Q: What is the target, and where is the site?

A: It is a Mutator family transposase from Micrococcaceae, possibly just one domain. The site is a mostly helical surface with a short adjoining loop. All structures and binding changes here are computational predictions, not observations.

Q: The target sequence is: MECNEEQHAVVSVINTLACKFPGRSRTDIEDAVCEEYSAFNSGPVRTMVPALVERAAIKRLQGIRV

The starting antibody Fv is: VH: EVQLQQSGPELVKPGASVKMSCKASGYNFISRRMHWVKQKPGQGLEWIGFIIAFLDLIKYNEKFKGKATLTSDKSSSTAYMELSSLTSKDSAVYYCARLPTKFNPDDYWGQGTTLTVSS VL: DVLMTQTPLSLPVSLGDQASISCRSSQSLLLKDGTTNLEWYLQKPGQSPKLLIYKVSNRYSGVPDRFSGSGSGTDFTLKISRVEAEDLGVYYCFQFIYYTGTFGGGTKLEIK

Structure prediction before any mutation:
Amino acid sequence: MECNEEQHAVVSVINTLACKFPGRSRTDIEDAVCEEYSAFNSGPVRTMVPALVERAAIKRLQGIRV
Amino acid sequence: EVQLQQSGPELVKPGASVKMSCKASGYNFISRRMHWVKQKPGQGLEWIGFIIAFLDLIKYNEKFKGKATLTSDKSSSTAYMELSSLTSKDSAVYYCARLPTKFNPDDYWGQGTTLTVSS
Amino acid sequence: DVLMTQTPLSLPVSLGDQASISCRSSQSLLLKDGTTNLEWYLQKPGQSPKLLIYKVSNRYSGVPDRFSGSGSGTDFTLKISRVEAEDLGVYYCFQFIYYTGTFGGGTKLEIK
Repeated sequence: MECNEEQHAVVSVINTLACKFPGRSRTDIEDAVCEEYSAFNSGPVRTMVPALVERAAIKRLQGIRV
Repeated sequence: EVQLQQSGPELVKPGASVKMSCKASGYNFISRRMHWVKQKPGQGLEWIGFIIAFLDLIKYNEKFKGKATLTSDKSSSTAYMELSSLTSKDSAVYYCARLPTKFNPDDYWGQGTTLTVSS
Repeated sequence: DVLMTQTPLSLPVSLGDQASISCRSSQSLLLKDGTTNLEWYLQKPGQSPKLLIYKVSNRYSGVPDRFSGSGSGTDFTLKISRVEAEDLGVYYCFQFIYYTGTFGGGTKLEIK
């Protein structure tokens, strides 16, 4: 089973957002990140996925849009 | 359409292990929590645990640690539950389910897998 | 571990009656952000459970408005304003806090 660079980057996003939103449980951070990640299926260019997930998850955790 | 298709019924002897499956379709399986639930005949629901395949995140009800093992196959969008050291107390219907989160109210249940442990 | 105590165990009603089902947790389910992950499910004979209410008071898609949920902290209630035959079955509350879920023991809604 190979280590996934994208998985590690998304886990890093979770850790960053846990610091940014100390009033949210880690479960909430994980659920928000996973919700946004679910929008990204397969595709030819994956390098921006963690950054796009982070931006969208921030909005979700702020309650701005769902 | 979202579907959770569970494996068929199992008849096994005490002391054995069994591995049942839950194949997901119609959504991004690896990034969603998958719950497992037990229901003994004529009894209530009992939460076993969950897995999020993408995160390799697995959590168990303490009651089921050592009894249940949750795994998944990301490429086939299939969650698995293995039950070990079976006794008659393990005879039940077992469900997989995608339950609501704070951010997504989706509710999808498999049809259930009936396990009968009989000597 | 969070325990969920559901009452009554059996609730006989006449069609058209109001029904009220209680669920009490052993500790507060209030999260830091002011929300509560408390759900109500209905299981009809021979079927998988189906969601009725999520986050205490929100009706799931397709659930009739005769179903309402309320409560906070440790005390939660499901009400059915006018019971219909299709409402018969077993009702469960469910909580999910800190990676752990717990179902209530169930309430059987049946015709008296």

How are residues identified?

A: Antibody residues carry HC or LC, for heavy or light chain, and are numbered sequentially along each. Unlabelled residues belong to the target.

Q: What happens with HC K102Y and LC D33G?

A: Computed binding goes up, and this becomes the current lead. HC Lys102 in CDR-H3 pairs with Asp28 but lies near the positive Arg24; LC Asp33 in CDR-L1 has the reverse arrangement. Tyrosine keeps the packing on Asp28, and glycine makes a backbone hydrogen bond with Gly23. Relieving the repulsions may outweigh losing the salt bridges.

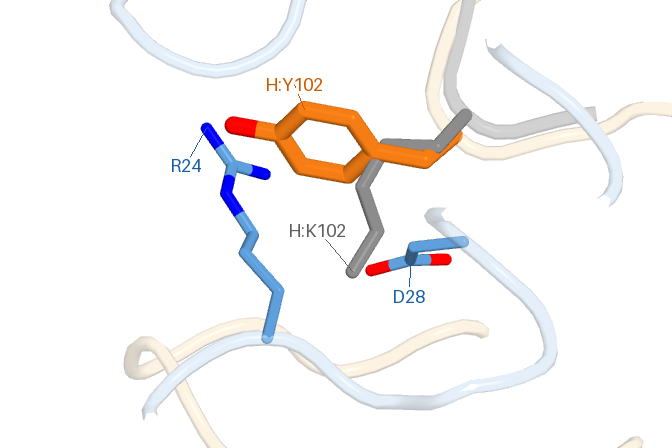
HC K102Y beside Arg24 and Asp28, with the old side chain gray, the new one orange and target residues blue. Throughout, dashed lines are the polar contacts of just the one model drawn; the text goes by what most predictions agree on, which may be fewer bonds.

Q: And HC S31L with LC K32G?

A: Computed binding holds about level, so neither is kept. In CDR-H1, leucine gives up serine's hydrogen bond to the Cys34 backbone but reaches Tyr37. Glycine trades lysine's packing on Gly23 and Arg24 for a backbone hydrogen bond. These exchanges may cancel.

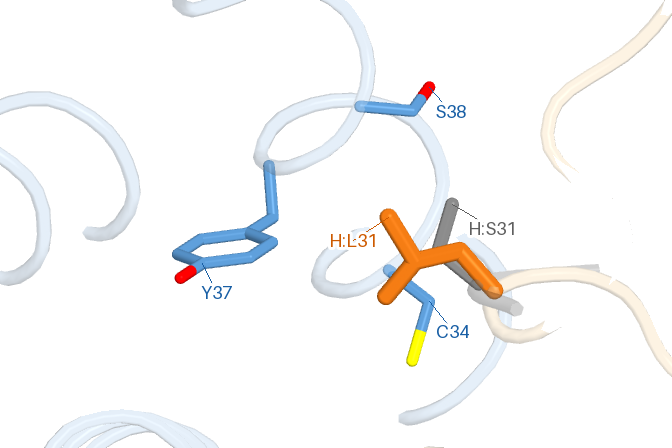
HC S31L with Cys34, Tyr37 and Ser38.

Q: What about HC R33Y, HC Y102I and LC Y99D?

A: Computed binding goes down sharply, with no reliable pose. In the current lead, HC Arg33 forms salt bridges with Glu30 and Asp31, while LC Tyr99 hydrogen-bonds to Glu30. Removing a positive charge and adding a negative one probably suits this acidic patch poorly.

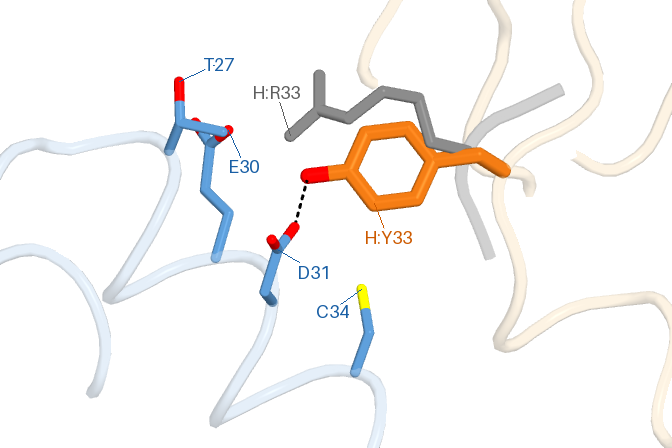
HC R33Y near Thr27, Glu30 and Asp31.

Q: How do HC D56N, HC F103Y and LC F96I fare?

A: They send computed binding down. Asparagine loses HC Asp56's hydrogen bond to Gln7, and isoleucine loses LC Phe96's faint touch on Thr27. Tyrosine retains Ala32 and Arg60 but exchanges Asp28 and Leu61 for Asp31. Any of these could contribute.

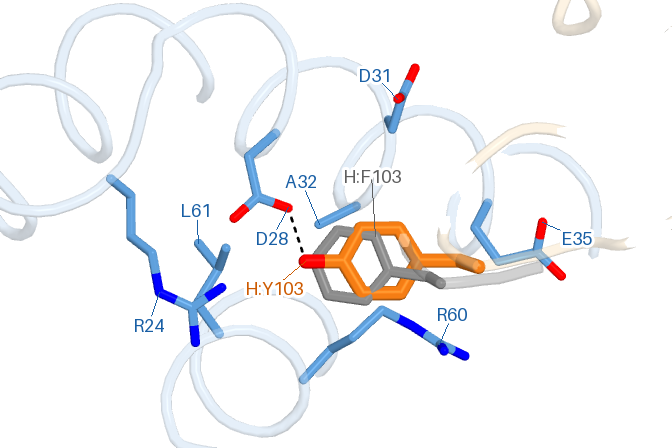
HC F103Y among Asp28, Asp31, Ala32, Arg60 and Leu61.

Q: Suppose the step is HC R33S, HC L55Y and HC F103L?

A: Computed binding goes far down, and the complex cannot be placed confidently. Serine cannot replace arginine's salt bridges. HC Leu55's fit against Ile14 and Cys34 may also suffer, as may the aromatic packing of HC Phe103.

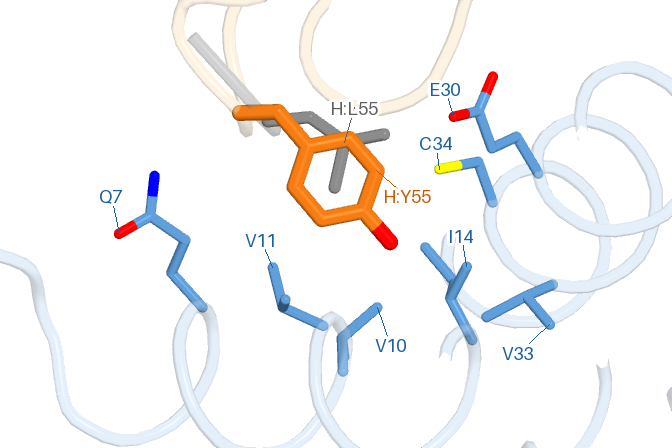
HC L55Y laid onto the earlier design's pose, near Ile14, Glu30 and Cys34.

Q: What follows from HC R32H, HC L57P and LC F96L?

A: Computed binding goes down. The shorter histidine only grazes Glu35, where arginine packs. Faint contacts from HC Leu57 to Glu30 and LC Phe96 to Thr27 vanish, as does the HC Asp56 bond to Gln7. Proline may distort CDR-H2.

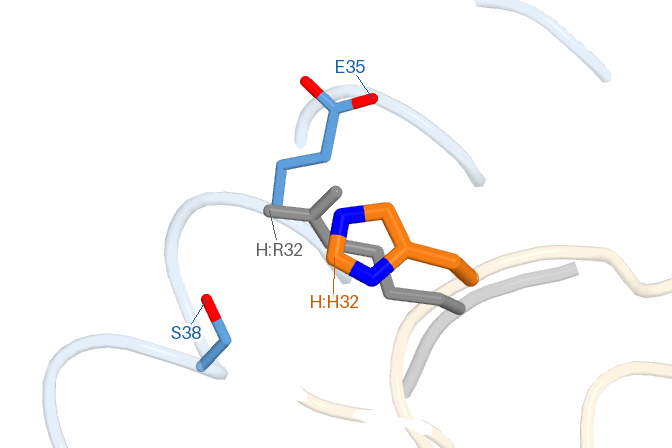
HC R32H with Glu35 and Ser38.

Q: And HC D56L plus LC T35R?

A: Down goes computed binding. The new arginine forms a salt bridge with Asp28, but leucine cannot keep the hydrogen bond to Gln7, and HC Arg33 loses its bridge to Glu30. An added charge pair need not improve the whole interface.

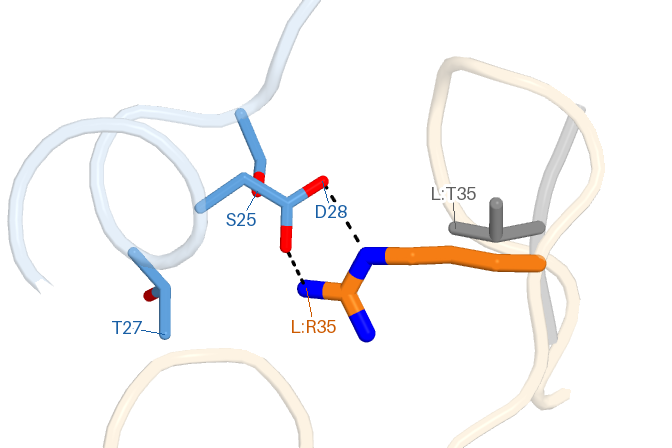
LC T35R beside Ser25, Thr27 and Asp28.

Q: What do HC R33G, LC N37Y and LC Y99H do?

A: They take computed binding down steeply, leaving no dependable pose. Glycine removes the side chain bridging Glu30 and Asp31, and histidine may not reproduce LC Tyr99's bond to Glu30. LC Asn37 only brushes Asp28, so its role is unclear.

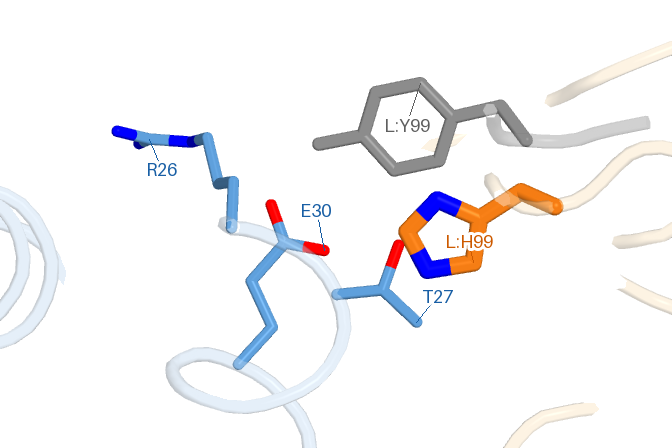
LC Y99H with Arg26, Thr27 and Glu30.

Q: How about HC S31Y with HC R33T?

A: Computed binding goes down heavily, without a trustworthy pose. Threonine is short and uncharged, so the missing arginine bridges are a likely cause. Tyrosine could also crowd the spot where serine meets Cys34 and Ser38.

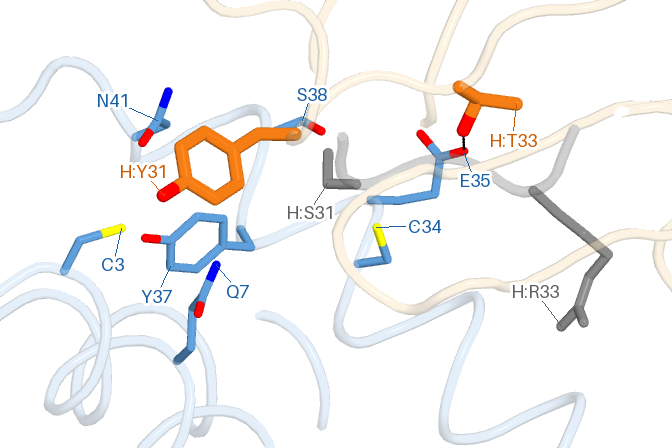
HC S31Y and HC R33T near Cys34, Glu35, Tyr37 and Ser38.

Q: What comes of HC T101N and LC N37H?

A: Computed binding is essentially unchanged, and the current lead stays. Like threonine, asparagine packs on Asp31 and hydrogen-bonds to Glu35. Histidine adds a hydrogen bond to Asp28, while HC Phe103 loses Leu61, perhaps offsetting it.

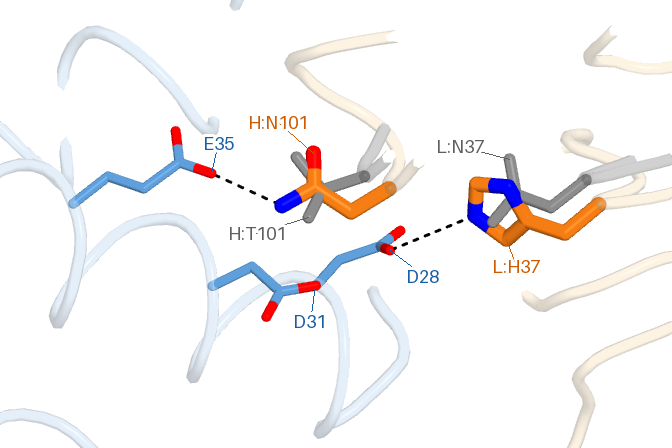
HC T101N and LC N37H with Asp28, Asp31 and Glu35.

Q: And HC S31G, HC R33Y and HC L55Y together?

A: Computed binding goes a long way down, and the pose is uncertain. The arginine's charge disappears, glycine removes serine's side chain from Cys34 and Ser38, and tyrosine may be too bulky beside Ile14. Their shares cannot be separated.

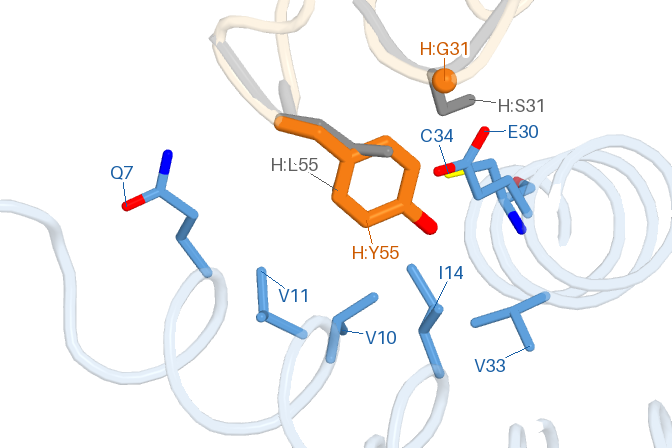
HC L55Y and HC S31G laid onto the earlier design's pose, near Gln7, Ile14 and Cys34.

Q: What happens with HC I52F and LC T35S?

A: Computed binding goes up, and both enter the current lead. In CDR-H2, isoleucine has no lasting target contact, whereas the larger phenylalanine reaches Cys34. HC Arg33 gains a hydrogen bond to the Thr27 backbone, and HC Leu55 packs against Glu30. Serine, like threonine, merely grazes Asp28, so the ring seems the likelier contributor.

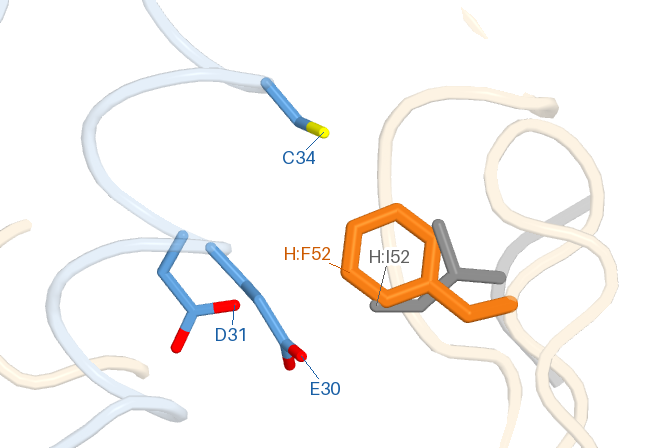
HC I52F with Glu30, Asp31 and Cys34.

Q: What about HC S31L, LC G34D and LC Y99W?

A: With these, computed binding goes up, and all are carried forward. Leucine extends packing from Cys34 to Tyr37 and Ser38. Aspartate adds a salt bridge with Arg24, despite lying near Asp28. In CDR-L3, tryptophan keeps the hydrogen bond to Glu30 and spreads its larger ring over Arg26 and Thr27. HC Asp56 loses its bond to Gln7, which therefore seems dispensable here. HC S31L also appears in an earlier neutral step, so its own benefit is uncertain.

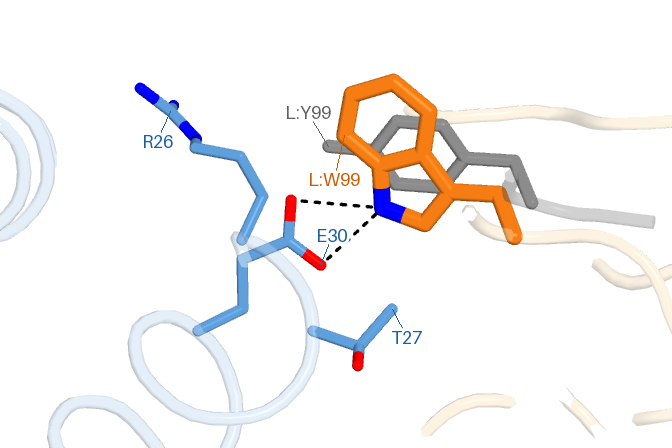
LC Y99W with Arg26, Thr27 and Glu30.

Q: How do HC T101S and HC F103D fare?

A: Computed binding goes down drastically, with no credible pose. HC Phe103 lies against Asp28, Asp31, Ala32, Arg60 and Ile64. Aspartate removes that ring and probably puts negative charge beside acidic residues. Serine retains a hydroxyl but offers less packing surface for Asp31 and Glu35.

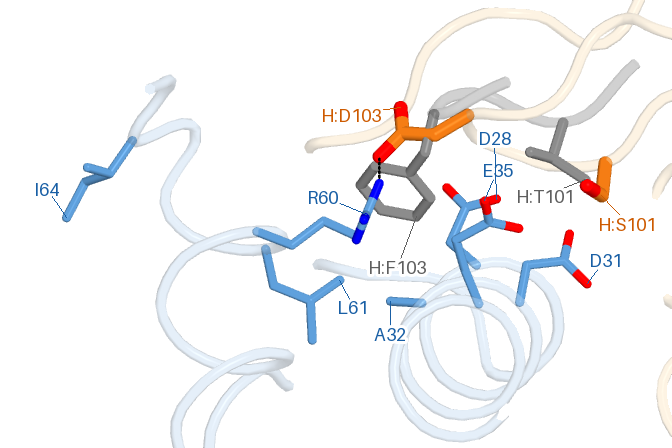
HC F103D and HC T101S near Asp28, Asp31, Glu35, Arg60 and Ile64.

Q: And HC F52A with LC K32R?

A: Computed binding goes down. Alanine cannot reach Cys34, and HC Leu31 loses that contact too. Closer packing of the new arginine on Gly23 and a salt bridge from HC Arg32 to Glu35 apparently fail to compensate.

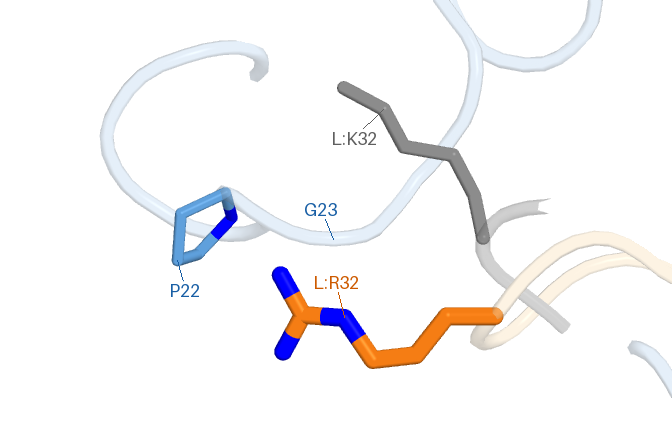
LC K32R beside Pro22 and Gly23.

Q: What results from HC L55W, HC F103Y and LC N37T?

A: Computed binding goes down markedly, and no pose is convincing. Tryptophan may overfill leucine's place against Ile14, Glu30 and Cys34, while tyrosine's hydroxyl may disturb the packing around Ala32 and Ile64. The faint LC Asn37 contact with Asp28 explains little.

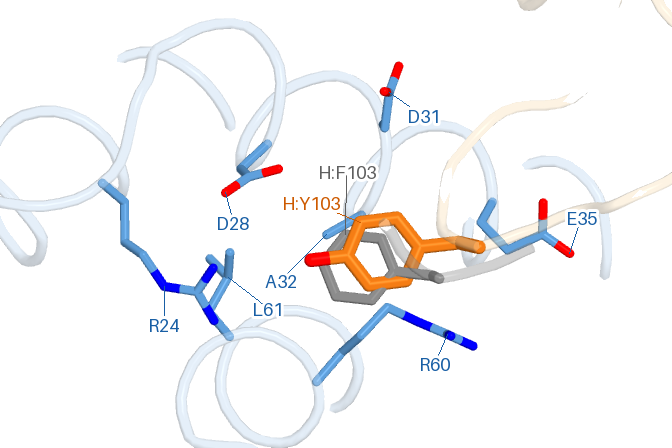
HC F103Y among Asp28, Asp31, Ala32 and Arg60.

Q: Which design is best overall?

A: The one carrying HC S31L, I52F and K102Y with LC D33G, G34D, T35S and Y99W. Its computed binding is far above the start's, and its interface is confidently predicted.

Its sequence is: VH: EVQLQQSGPELVKPGASVKMSCKASGYNFILRRMHWVKQKPGQGLEWIGFIFAFLDLIKYNEKFKGKATLTSDKSSSTAYMELSSLTSKDSAVYYCARLPTYFNPDDYWGQGTTLTVSS VL: DVLMTQTPLSLPVSLGDQASISCRSSQSLLLKGDSTNLEWYLQKPGQSPKLLIYKVSNRYSGVPDRFSGSGSGTDFTLKISRVEAEDLGVYYCFQFIYWTGTFGGGTKLEIK

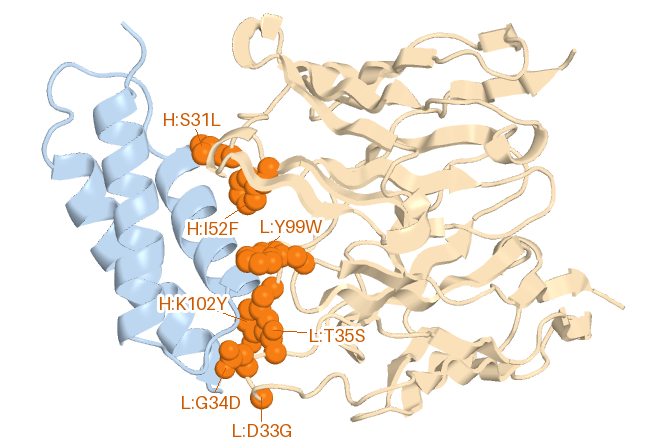
The whole final complex, target pale blue and binder pale orange, with side chains that differ from the start as orange spheres.

Q: What does this target want from a binder?

A: The predictions favor a positive charge facing Glu30 and Asp31, surrounded by well-fitted packing. HC Arg33 supplies that charge, and every variant replacing it loses its pose, though always alongside other mutations. HC Leu31, Phe52, Phe54 and Leu55 provide nonpolar cover around Cys34, extending to Val10, Ile14 and Tyr37. HC Phe103 lays a ring against Ala32, Arg60 and Ile64, with HC Tyr102 also meeting Ile64.

Hydrogen-bond donors suit the acidic residues: a small polar side chain at HC 101 for Glu35, and LC Trp99 for Glu30. HC Arg32 rests against Glu35, and LC Asp34 pairs with Arg24.

The predictions argue against removing HC Arg33, enlarging HC Leu55, shrinking HC Phe52 or replacing HC Phe103, although each is tested only in combination. Charges near Arg24 and Asp28 need care, since attracting one can mean repelling the other.